Engineer: A tyrosine sits on a strand of our target, a DUF1269 domain-containing protein from Micrococcales, in a site rich in leucines and valines.

The target sequence is MATDTYVGPLGYAVFALPADHPLDAVAAELSSLTAQGRAVILDVELVSRQADGTAARRRLSASPALAAVETDLLLDTDLERIASELRDGEDGLVVVYEDRTLAGLADVVSRDAGRELLLGGIDPTDLDTLQEGEDR

The starting design, a 66-residue minibinder, is MITKIELISDEEFFKFFKVEDENGRERYVLAKKSLSDEEIIERVEKAPPGKIYKTKDGIVVLPSLR

In silico complex, binder last:
């Protein structure tokens, strides 16, 4: 008796991490979030900067668990923008997800004939940007 | 049989759509920004109802909202 009526907030994050990072640990954490019902992973992409400065999409085939959730949502130009922020020896890890943290609350609300009115989130980096913009 | 497609937002790494089929069922879709509405509709029409549907070519169809 499953109902898939709840859709949590969609989010994404980009991490920079050492290029020799263990993908097994990344895969294990994402699987754990999914198993706990805390997130649905919608896409994972890995990018590096090549010796000539260009972006290269890293293949996830060495990690079957990550390859299984790869959807290819990002454009090559998105990958180049990410690569431009990487330091030498770093990869960029992109995760796109649905946040299901409040799915249990949503179930409680809907059992009492309630409904969701608003969904949102705030990126702390955006708050820092807004503070700078106040100086005109 | 998608009869309506509405762009909800143009996000950092994808476009976010709502689609409606001939029975009035609505679904949310994340799509690679390079895909046309026609390409999105074509992929969404393959998605089984009631489950997340992901492709390797830039589409995620979320379960029905209603």
């Amino acid at each position: 008796m499953a109902t898939d009526t709840y859709v949590g907030p969609l989010g994404y994050a980009v991490f920079a991490l050492p290029a020799d990072h263990p993908l097994d640990a990344v895969a294990a954490e994402l699987s754990s979030l999914t198993a706990q019902g805390r997130a649905v992973i919608l896409d994972v992409e890995l990018v590096s900067r090549q010796a000539d400065g260009t972006a290269a999409r890293r293949r996830l085939s060495a990690s079957p668990a990550l390859a299984a959730v790869e959807t290819d949502l990002l454009l090559d130009t998105d990958l180049e923008r990410i690569a431009s922020e990487l330091r030498d020896g770093e990869d960029g890890l992109v995760v796109v997800y649905e946040d299901r943290t409040l799915a249990g609350l949503a179930d409680v609300v809907s059992r009492d004939a309630g409904r969701e009115l608003l969904l949102g989130g705030i990126d702390p980096t955006d708050l820092d940007t807004l503070q700078e913009g106040e100086d005109r | 049989m998608i009869t309506k497609i509405e762009l909800i937002s143009d996000e950092e790494f994808f476009k976010f759509f709502k689609v409606e089929d001939e029975n009035g069922r609505e679904r949310y879709v994340l799509a690679k920004k390079s895909l046309s509405d026609e390409e999105i509709i074509e992929r969404v029409e393959k998605a089984p109802p009631g489950k997340i549907y992901k492709t390797k070519d830039g589409i995620v169809v979320l379960p029905s909202l209603r």

How do they meet?

Analyst: All structures and binding outcomes here are computed, not measured. The binder's Glu12 and Phe13 lie against that tyrosine, target Tyr12, and Glu12 forms a salt bridge with target Arg81. The binder's strands cover target Leu10 and Leu42, while its loops follow the target from Ala67 to Leu75. This design is our first reference, and every swap is in the binder.

Engineer: Is the Phe16 to Val mutant expected to keep, gain or lose binding?

Analyst: It is likely to keep it, so the reference stays. Phe16 reaches from a strand to target Leu10, whereas the shorter valine finds no steady partner. That contact appears dispensable here, perhaps helped by Phe14 picking up target Leu73.

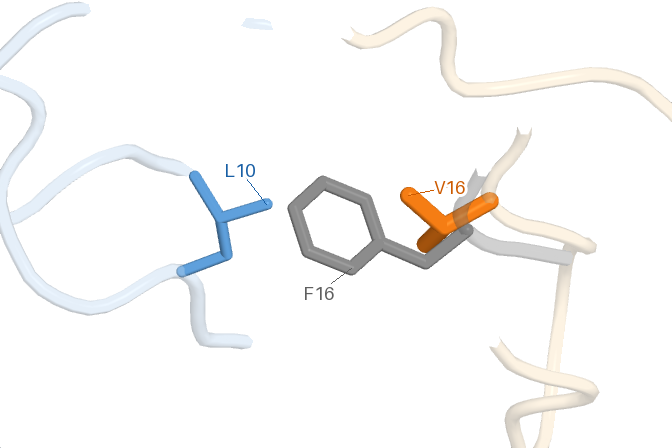
Phe16 to Val near target Leu10, with the old side chain gray, the new one orange and target residues blue. Each close-up shows one of several predicted models, with close polar atoms joined by dashes; only those that persist from model to model count as bonds in the text.

Engineer: Following Gly58 to Ser, how does the binder compare with the reference?

Analyst: It is predicted to bind far worse. Gly58 makes a backbone hydrogen bond with target Thr71, but the mutant cannot be placed reliably on the target. This loop may prefer a backbone shape that glycine adopts most easily.

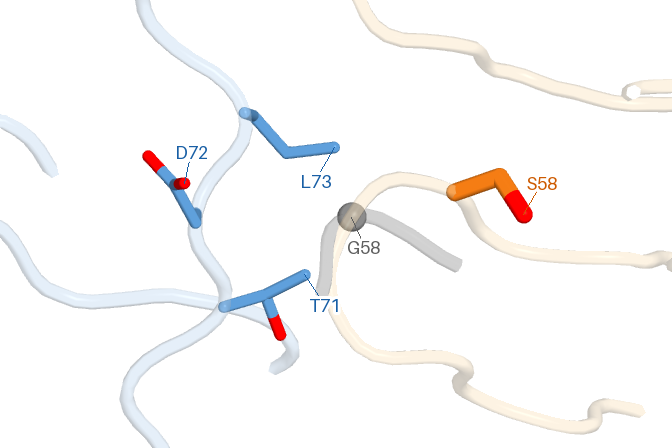
Gly58 to Ser beside target Thr71, Asp72 and Leu73.

Engineer: Is binding better after Phe16 to Trp with Thr55 to His, or not?

Analyst: Not better; the prediction is worse. Tryptophan still meets target Leu10, and histidine, like threonine, only grazes target Thr71. Elsewhere, Phe13 loses target Val94, and Lys32 loses its hydrogen bond to target Leu74's backbone. Added bulk may shift the fit, though either swap could be responsible.

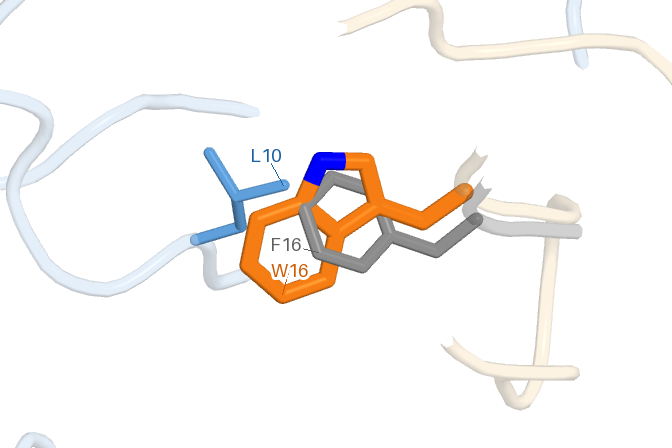
Phe16 to Trp beside target Leu10.

Engineer: If we make Phe14 to Ile and Leu62 to Val, do we lose affinity?

Analyst: Yes, predicted affinity falls sharply, and no dependable bound structure emerges. In the reference, Phe14 rests on target Val96, and Leu62 skims target Val7, Leu10 and Leu42. Both replacements are smaller and branch near the backbone, so either might underfill this hydrophobic surface.

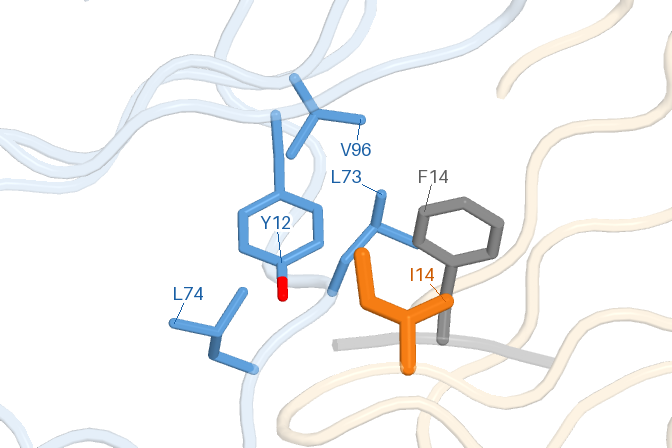
Phe14 to Ile among target Tyr12, Leu73, Leu74 and Val96.

Engineer: What's the binding outcome of Phe16 to Leu with Lys54 to Arg?

Analyst: A predicted improvement, and this mutant becomes the reference. Leucine keeps target Leu10. Arginine, like lysine, hydrogen-bonds to target Ile41's backbone and lies against target Val69, but it leaves target Leu42, which Leu62 now covers. Arginine's broad, hydrogen-bonding tip plausibly suits exposed backbone, although the credit belongs to the pair.

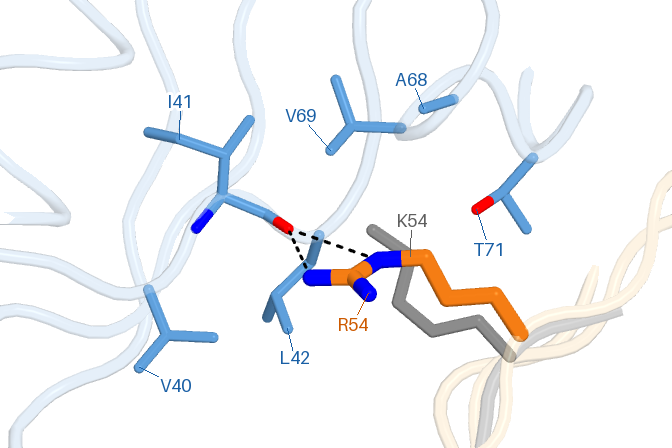
Lys54 to Arg near target Ile41, Leu42, Val69 and Thr71.

Engineer: Should I expect Pro63 to Phe to boost binding?

Analyst: No, expect a decline. Pro63 has no steady contact, and phenylalanine merely brushes target Asp4 and Val7. Neighboring Leu62 slips off target Leu42, which suggests that proline's rigid ring helps position this loop.

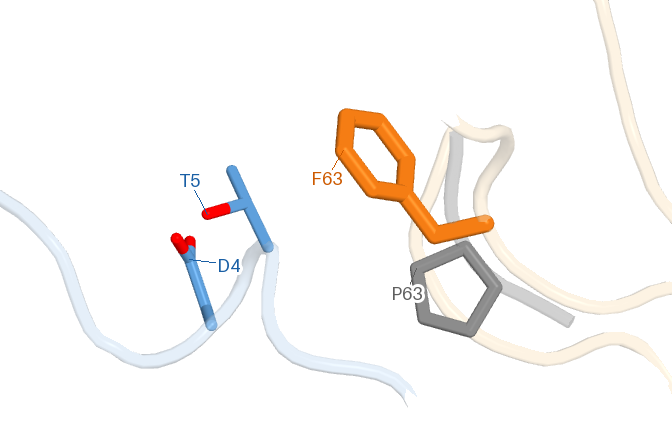
Pro63 to Phe near target Asp4 and Thr5.

Engineer: Would Ile52 to Phe with Leu65 to Phe keep, gain or lose binding?

Analyst: It is likely to keep it, leaving the reference unchanged. Phe52 settles against target Val40 and Leu42, which isoleucine only skims, while Phe65 stays marginal near target Thr5. Leu62 loses target Leu42, so one hydrophobic contact may simply replace another.

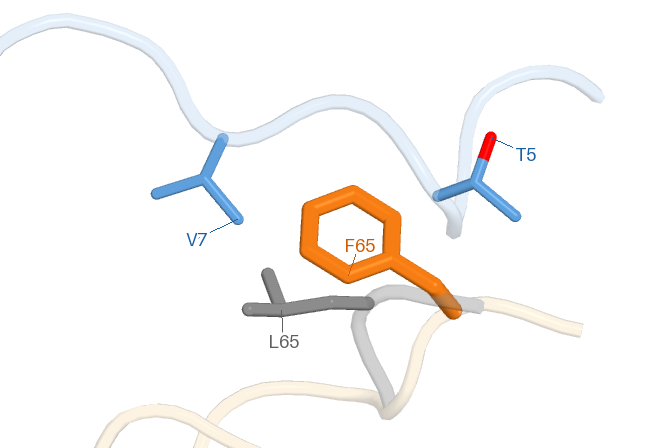
Leu65 to Phe near target Thr5 and Val7.

Engineer: Following Lys56 to His and Ile59 to Val, how does the binder compare?

Analyst: It is predicted to bind better, and becomes the reference. Lys56 hydrogen-bonds to the backbone of target Ala67 and Glu70; histidine retains only the Glu70 bond. Position 59, on a strand, hardly reaches target Thr71 with either side chain. The contacts don't explain this gain.

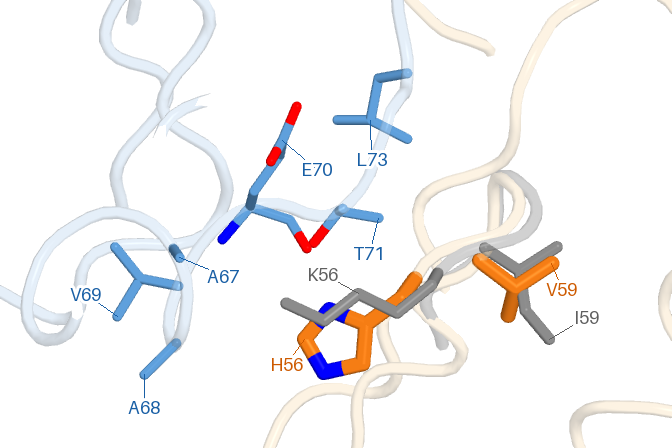
Lys56 to His and Ile59 to Val along the target from Ala67 to Leu73.

Engineer: Is binding better after Lys32 to Val with Ser64 to Ile?

Analyst: No, it's predicted to be much worse, with no trustworthy placement on the target. Lys32 forms a salt bridge with target Asp72 and lays its long chain over target Leu73 and Leu75. Ser64 hydrogen-bonds to the backbone of target Asp4 and Tyr6. Neither new side chain offers a charge or a hydrogen bond, so either loss could matter.

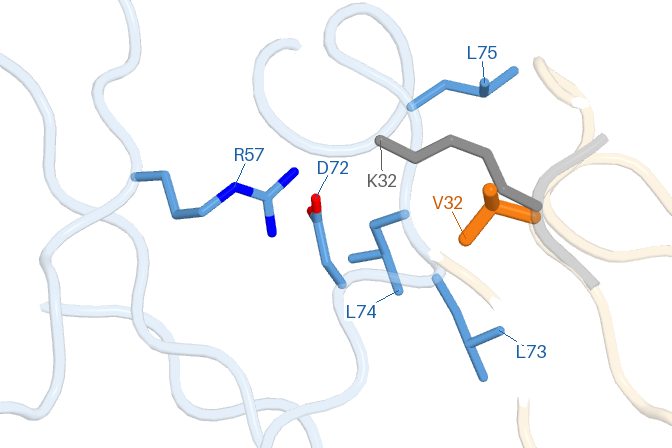
Lys32 to Val, overlaid on the reference pose, near target Arg57, Asp72, Leu73 and Leu75.

Engineer: If we make Arg66 to Gln, do we lose affinity?

Analyst: No, predicted affinity is kept, and we stay with the reference. At the binder's end, arginine just brushes target Thr5, while glutamine lies more closely against it. The terminal charge seems to matter little in this design.

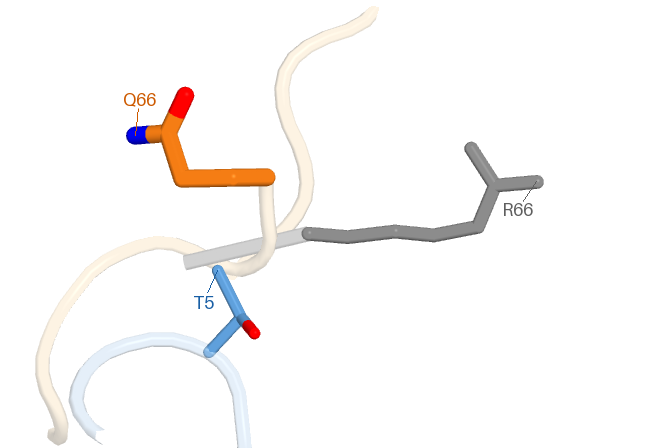
Arg66 to Gln beside target Thr5.

Engineer: What's the binding outcome of Phe13 to Val?

Analyst: A predicted reduction. The ring spans target Tyr12, Val14, Leu74, Asp78, Ile82 and Val94, whereas valine retains only Tyr12 and Leu74. With just one swap made, the likely reason is an underfilled, largely hydrophobic pocket between the target's strands and helix.

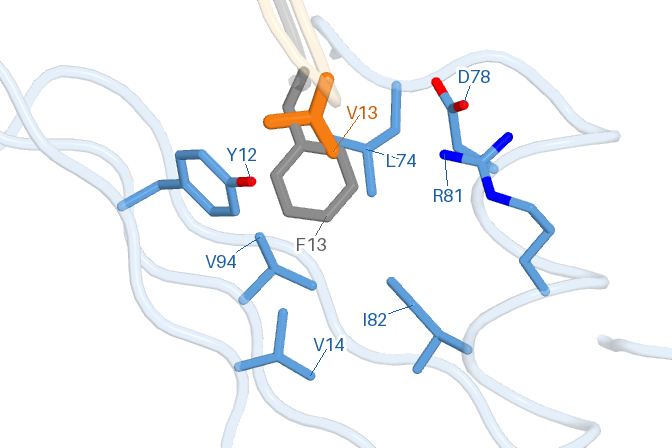
Phe13 to Val among target Tyr12, Val14, Leu74, Asp78, Ile82 and Val94.

Engineer: Should I expect Arg54 to Lys with Val60 to Ile to boost binding?

Analyst: No, expect a decline. Lysine keeps the hydrogen bond to target Ile41's backbone but gives up arginine's bonding and packing with target Val69. Ile60 covers target Leu42 and Thr71 as valine does. Leu16, Tyr28 and Leu30 also lose hydrophobic contacts. This fits a preference for arginine, but the larger isoleucine could equally be nudging the binder's strands away.

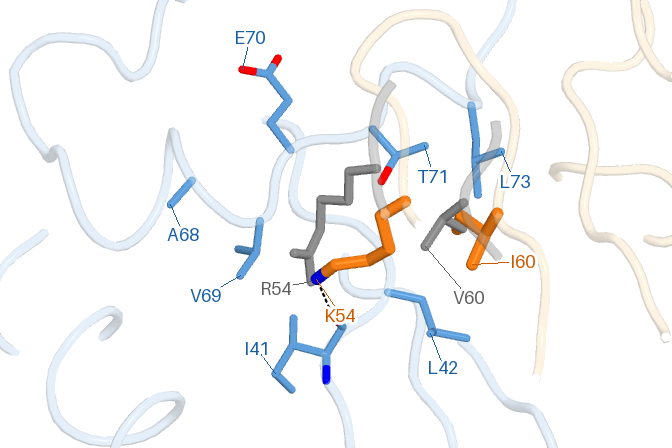
Arg54 to Lys and Val60 to Ile near target Ile41, Leu42, Val69 and Thr71.

Engineer: Is Ile52 to Pro with Val59 to Ile expected to keep, gain or lose binding?

Analyst: It is likely to lose binding. Ile52 lightly meets target Val40, Ile41 and Leu42, and proline only skims Val40. Position 59 stays at the edge of target Thr71. Such faint contacts explain little; proline may constrain the loop awkwardly, or restoring isoleucine may undo part of the earlier gain.

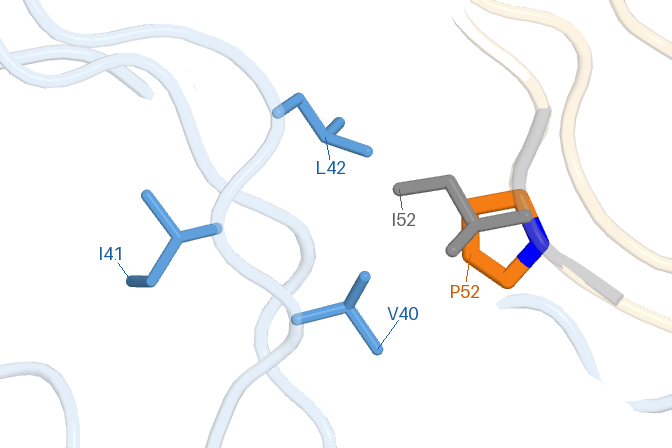
Ile52 to Pro beside target Val40, Ile41 and Leu42.

Engineer: Following Leu7 to Phe, how does the binder compare with the reference?

Analyst: It is predicted to bind comparably, so the swap isn't carried forward. Position 7, on the binder's first strand, has no lasting target contact with either side chain. Lys33 picks up target Leu75, without apparent benefit.

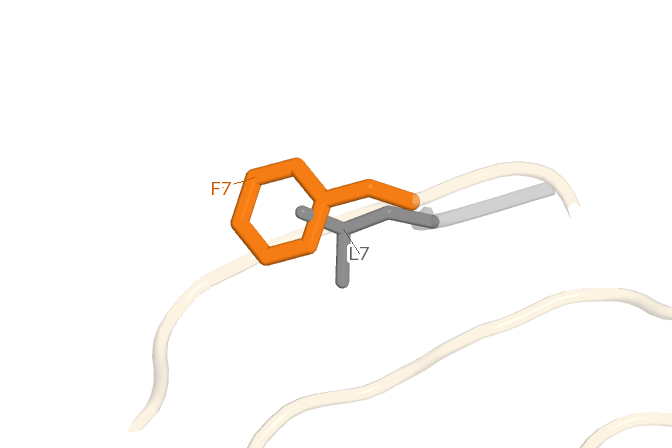
Leu7 to Phe, with no target residue close enough to draw.

Engineer: Is binding better after Leu16 to Met with Tyr28 to Val, or not?

Analyst: Not better; it's modelled as worse. Methionine loosens leucine's contact with target Leu10, and valine loses the hold that Tyr28's ring has on target Val7. Since valine at 16 gives up Leu10 without penalty in the starting design, I suspect Tyr28 more, though that swap isn't isolated.

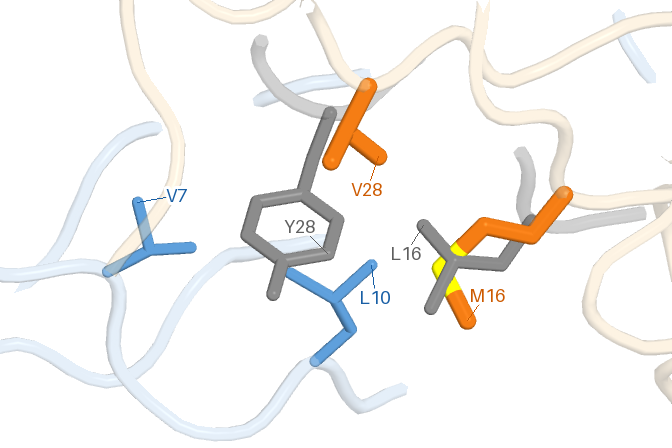
Leu16 to Met and Tyr28 to Val near target Val7 and Leu10.

Engineer: If we make Lys32 to Glu and Leu62 to Val, do we lose affinity?

Analyst: Yes, predicted affinity falls steeply. Glutamate still lies over target Leu73 and Leu75, and removes the like-charge pairing with target Arg57. However, it forfeits the salt bridge and puts a negative charge near target Asp72. Val62 also largely withdraws from target Leu42. Each position figures in another large drop, but always alongside a second swap, so the blame stays shared.

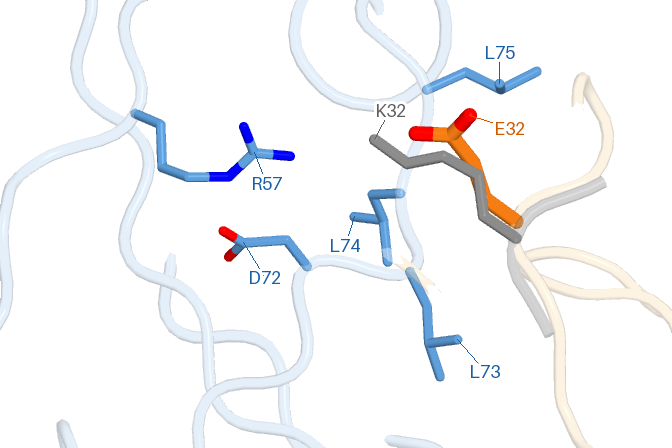
Lys32 to Glu near target Arg57, Asp72, Leu73 and Leu75.

Engineer: What's the binding outcome of Leu30 to Val?

Analyst: A predicted improvement, making this the reference. Leu30 reaches from its strand to target Leu10, Leu42 and Leu73, and valine keeps only Leu73. Yet Arg54 gains hydrogen bonds to target Ala68's backbone and to target Thr71, and also lies against that threonine. Valine favors strands, and its smaller size may let the binder settle closer to this part of the target.

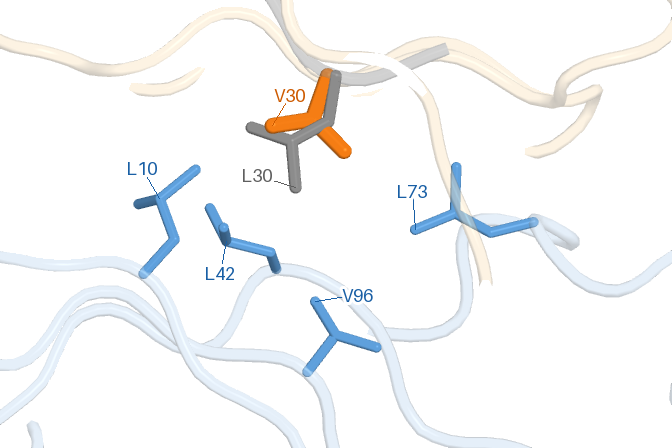
Leu30 to Val among target Leu10, Leu42, Leu73 and Val96.

Engineer: Should I expect Thr55 to Ser with Arg66 to Gln to boost binding?

Analyst: No, expect a decline. Position 55 has no steady partner either way, but adjacent Arg54 loses its hydrogen bonds to target Ala68, Val69 and Thr71. Arg66 now bonds to target Thr5's backbone, whereas glutamine only grazes target Ala2. Serine may loosen the loop, or the previously neutral terminal swap may carry a cost in this reference.

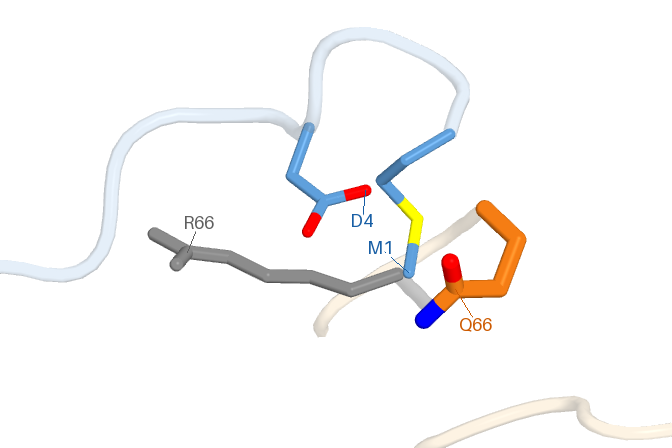
Arg66 to Gln near target Met1 and Asp4, with the reference binder overlaid on the mutant's pose.

Engineer: Would Gly58 to Lys with Arg66 to Gln keep, gain or lose binding?

Analyst: It is likely to lose binding. Lys58 preserves the backbone hydrogen bond with target Thr71 and adds contact with target Asp72, so a side chain can fit here. Gln66 lies against target Thr5 without arginine's hydrogen bond, and Arg54 loses its bonds to target Ala68 and Val69. Those losses may outweigh Lys32's new bonds to the target's backbone, but neither swap can be singled out.

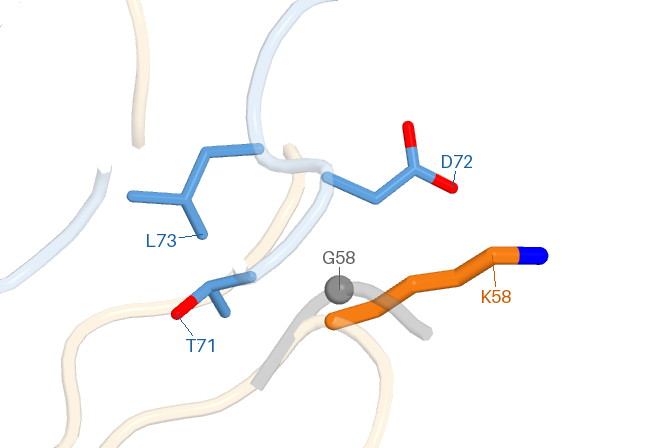
Gly58 to Lys beside target Thr71, Asp72 and Leu73.

Engineer: Which design is best overall?

Analyst: The one carrying Phe16 to Leu, Leu30 to Val, Lys54 to Arg, Lys56 to His and Ile59 to Val. It is predicted to bind far better than the starting design, with a confidently modelled interface.

Its sequence is MITKIELISDEEFFKLFKVEDENGRERYVVAKKSLSDEEIIERVEKAPPGKIYRTHDGVVVLPSLR

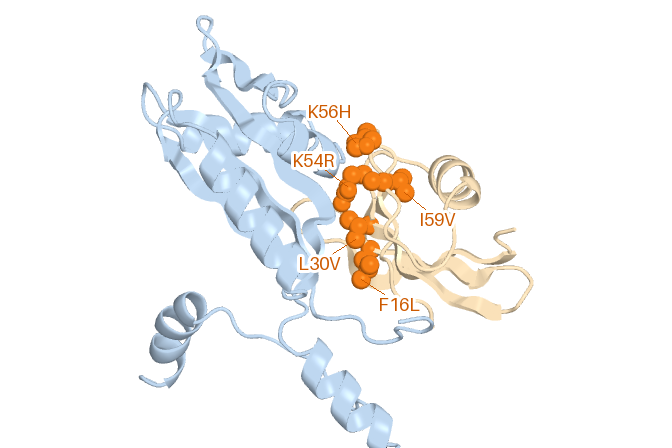
The final complex, with the target pale blue, the binder pale orange and side chains that differ from the start as orange spheres.

Engineer: What does this target want from a binder?

Analyst: The predictions favor hydrophobic side chains of the appropriate size. The clearest cases are a large ring at binder position 13, in the pocket by target Tyr12, and a compact valine at 30, against target Leu73. With less certainty, since their swaps come in pairs, they favor Phe14 over target Val96, Tyr28 over target Val7, and Val60 and Leu62 over target Leu42. Leucine serves at 16, though its contact looks less essential.

Around that surface, they favor polar partners: Lys32 for target Asp72, Arg54 and His56 for the target's backbone at Ile41 and Ala68 to Glu70, and Ser64 and Arg66 for the backbone near its N-terminus. Gly58 and Pro63 are worth keeping, probably for loop shape.

They argue against shrinking Phe13, or placing serine at 58 or phenylalanine at 63, and, more tentatively, against removing the positive charge at 32 or shortening Leu62. Extra aromatic bulk at 7, or at 52 and 65 together, brings no predicted gain.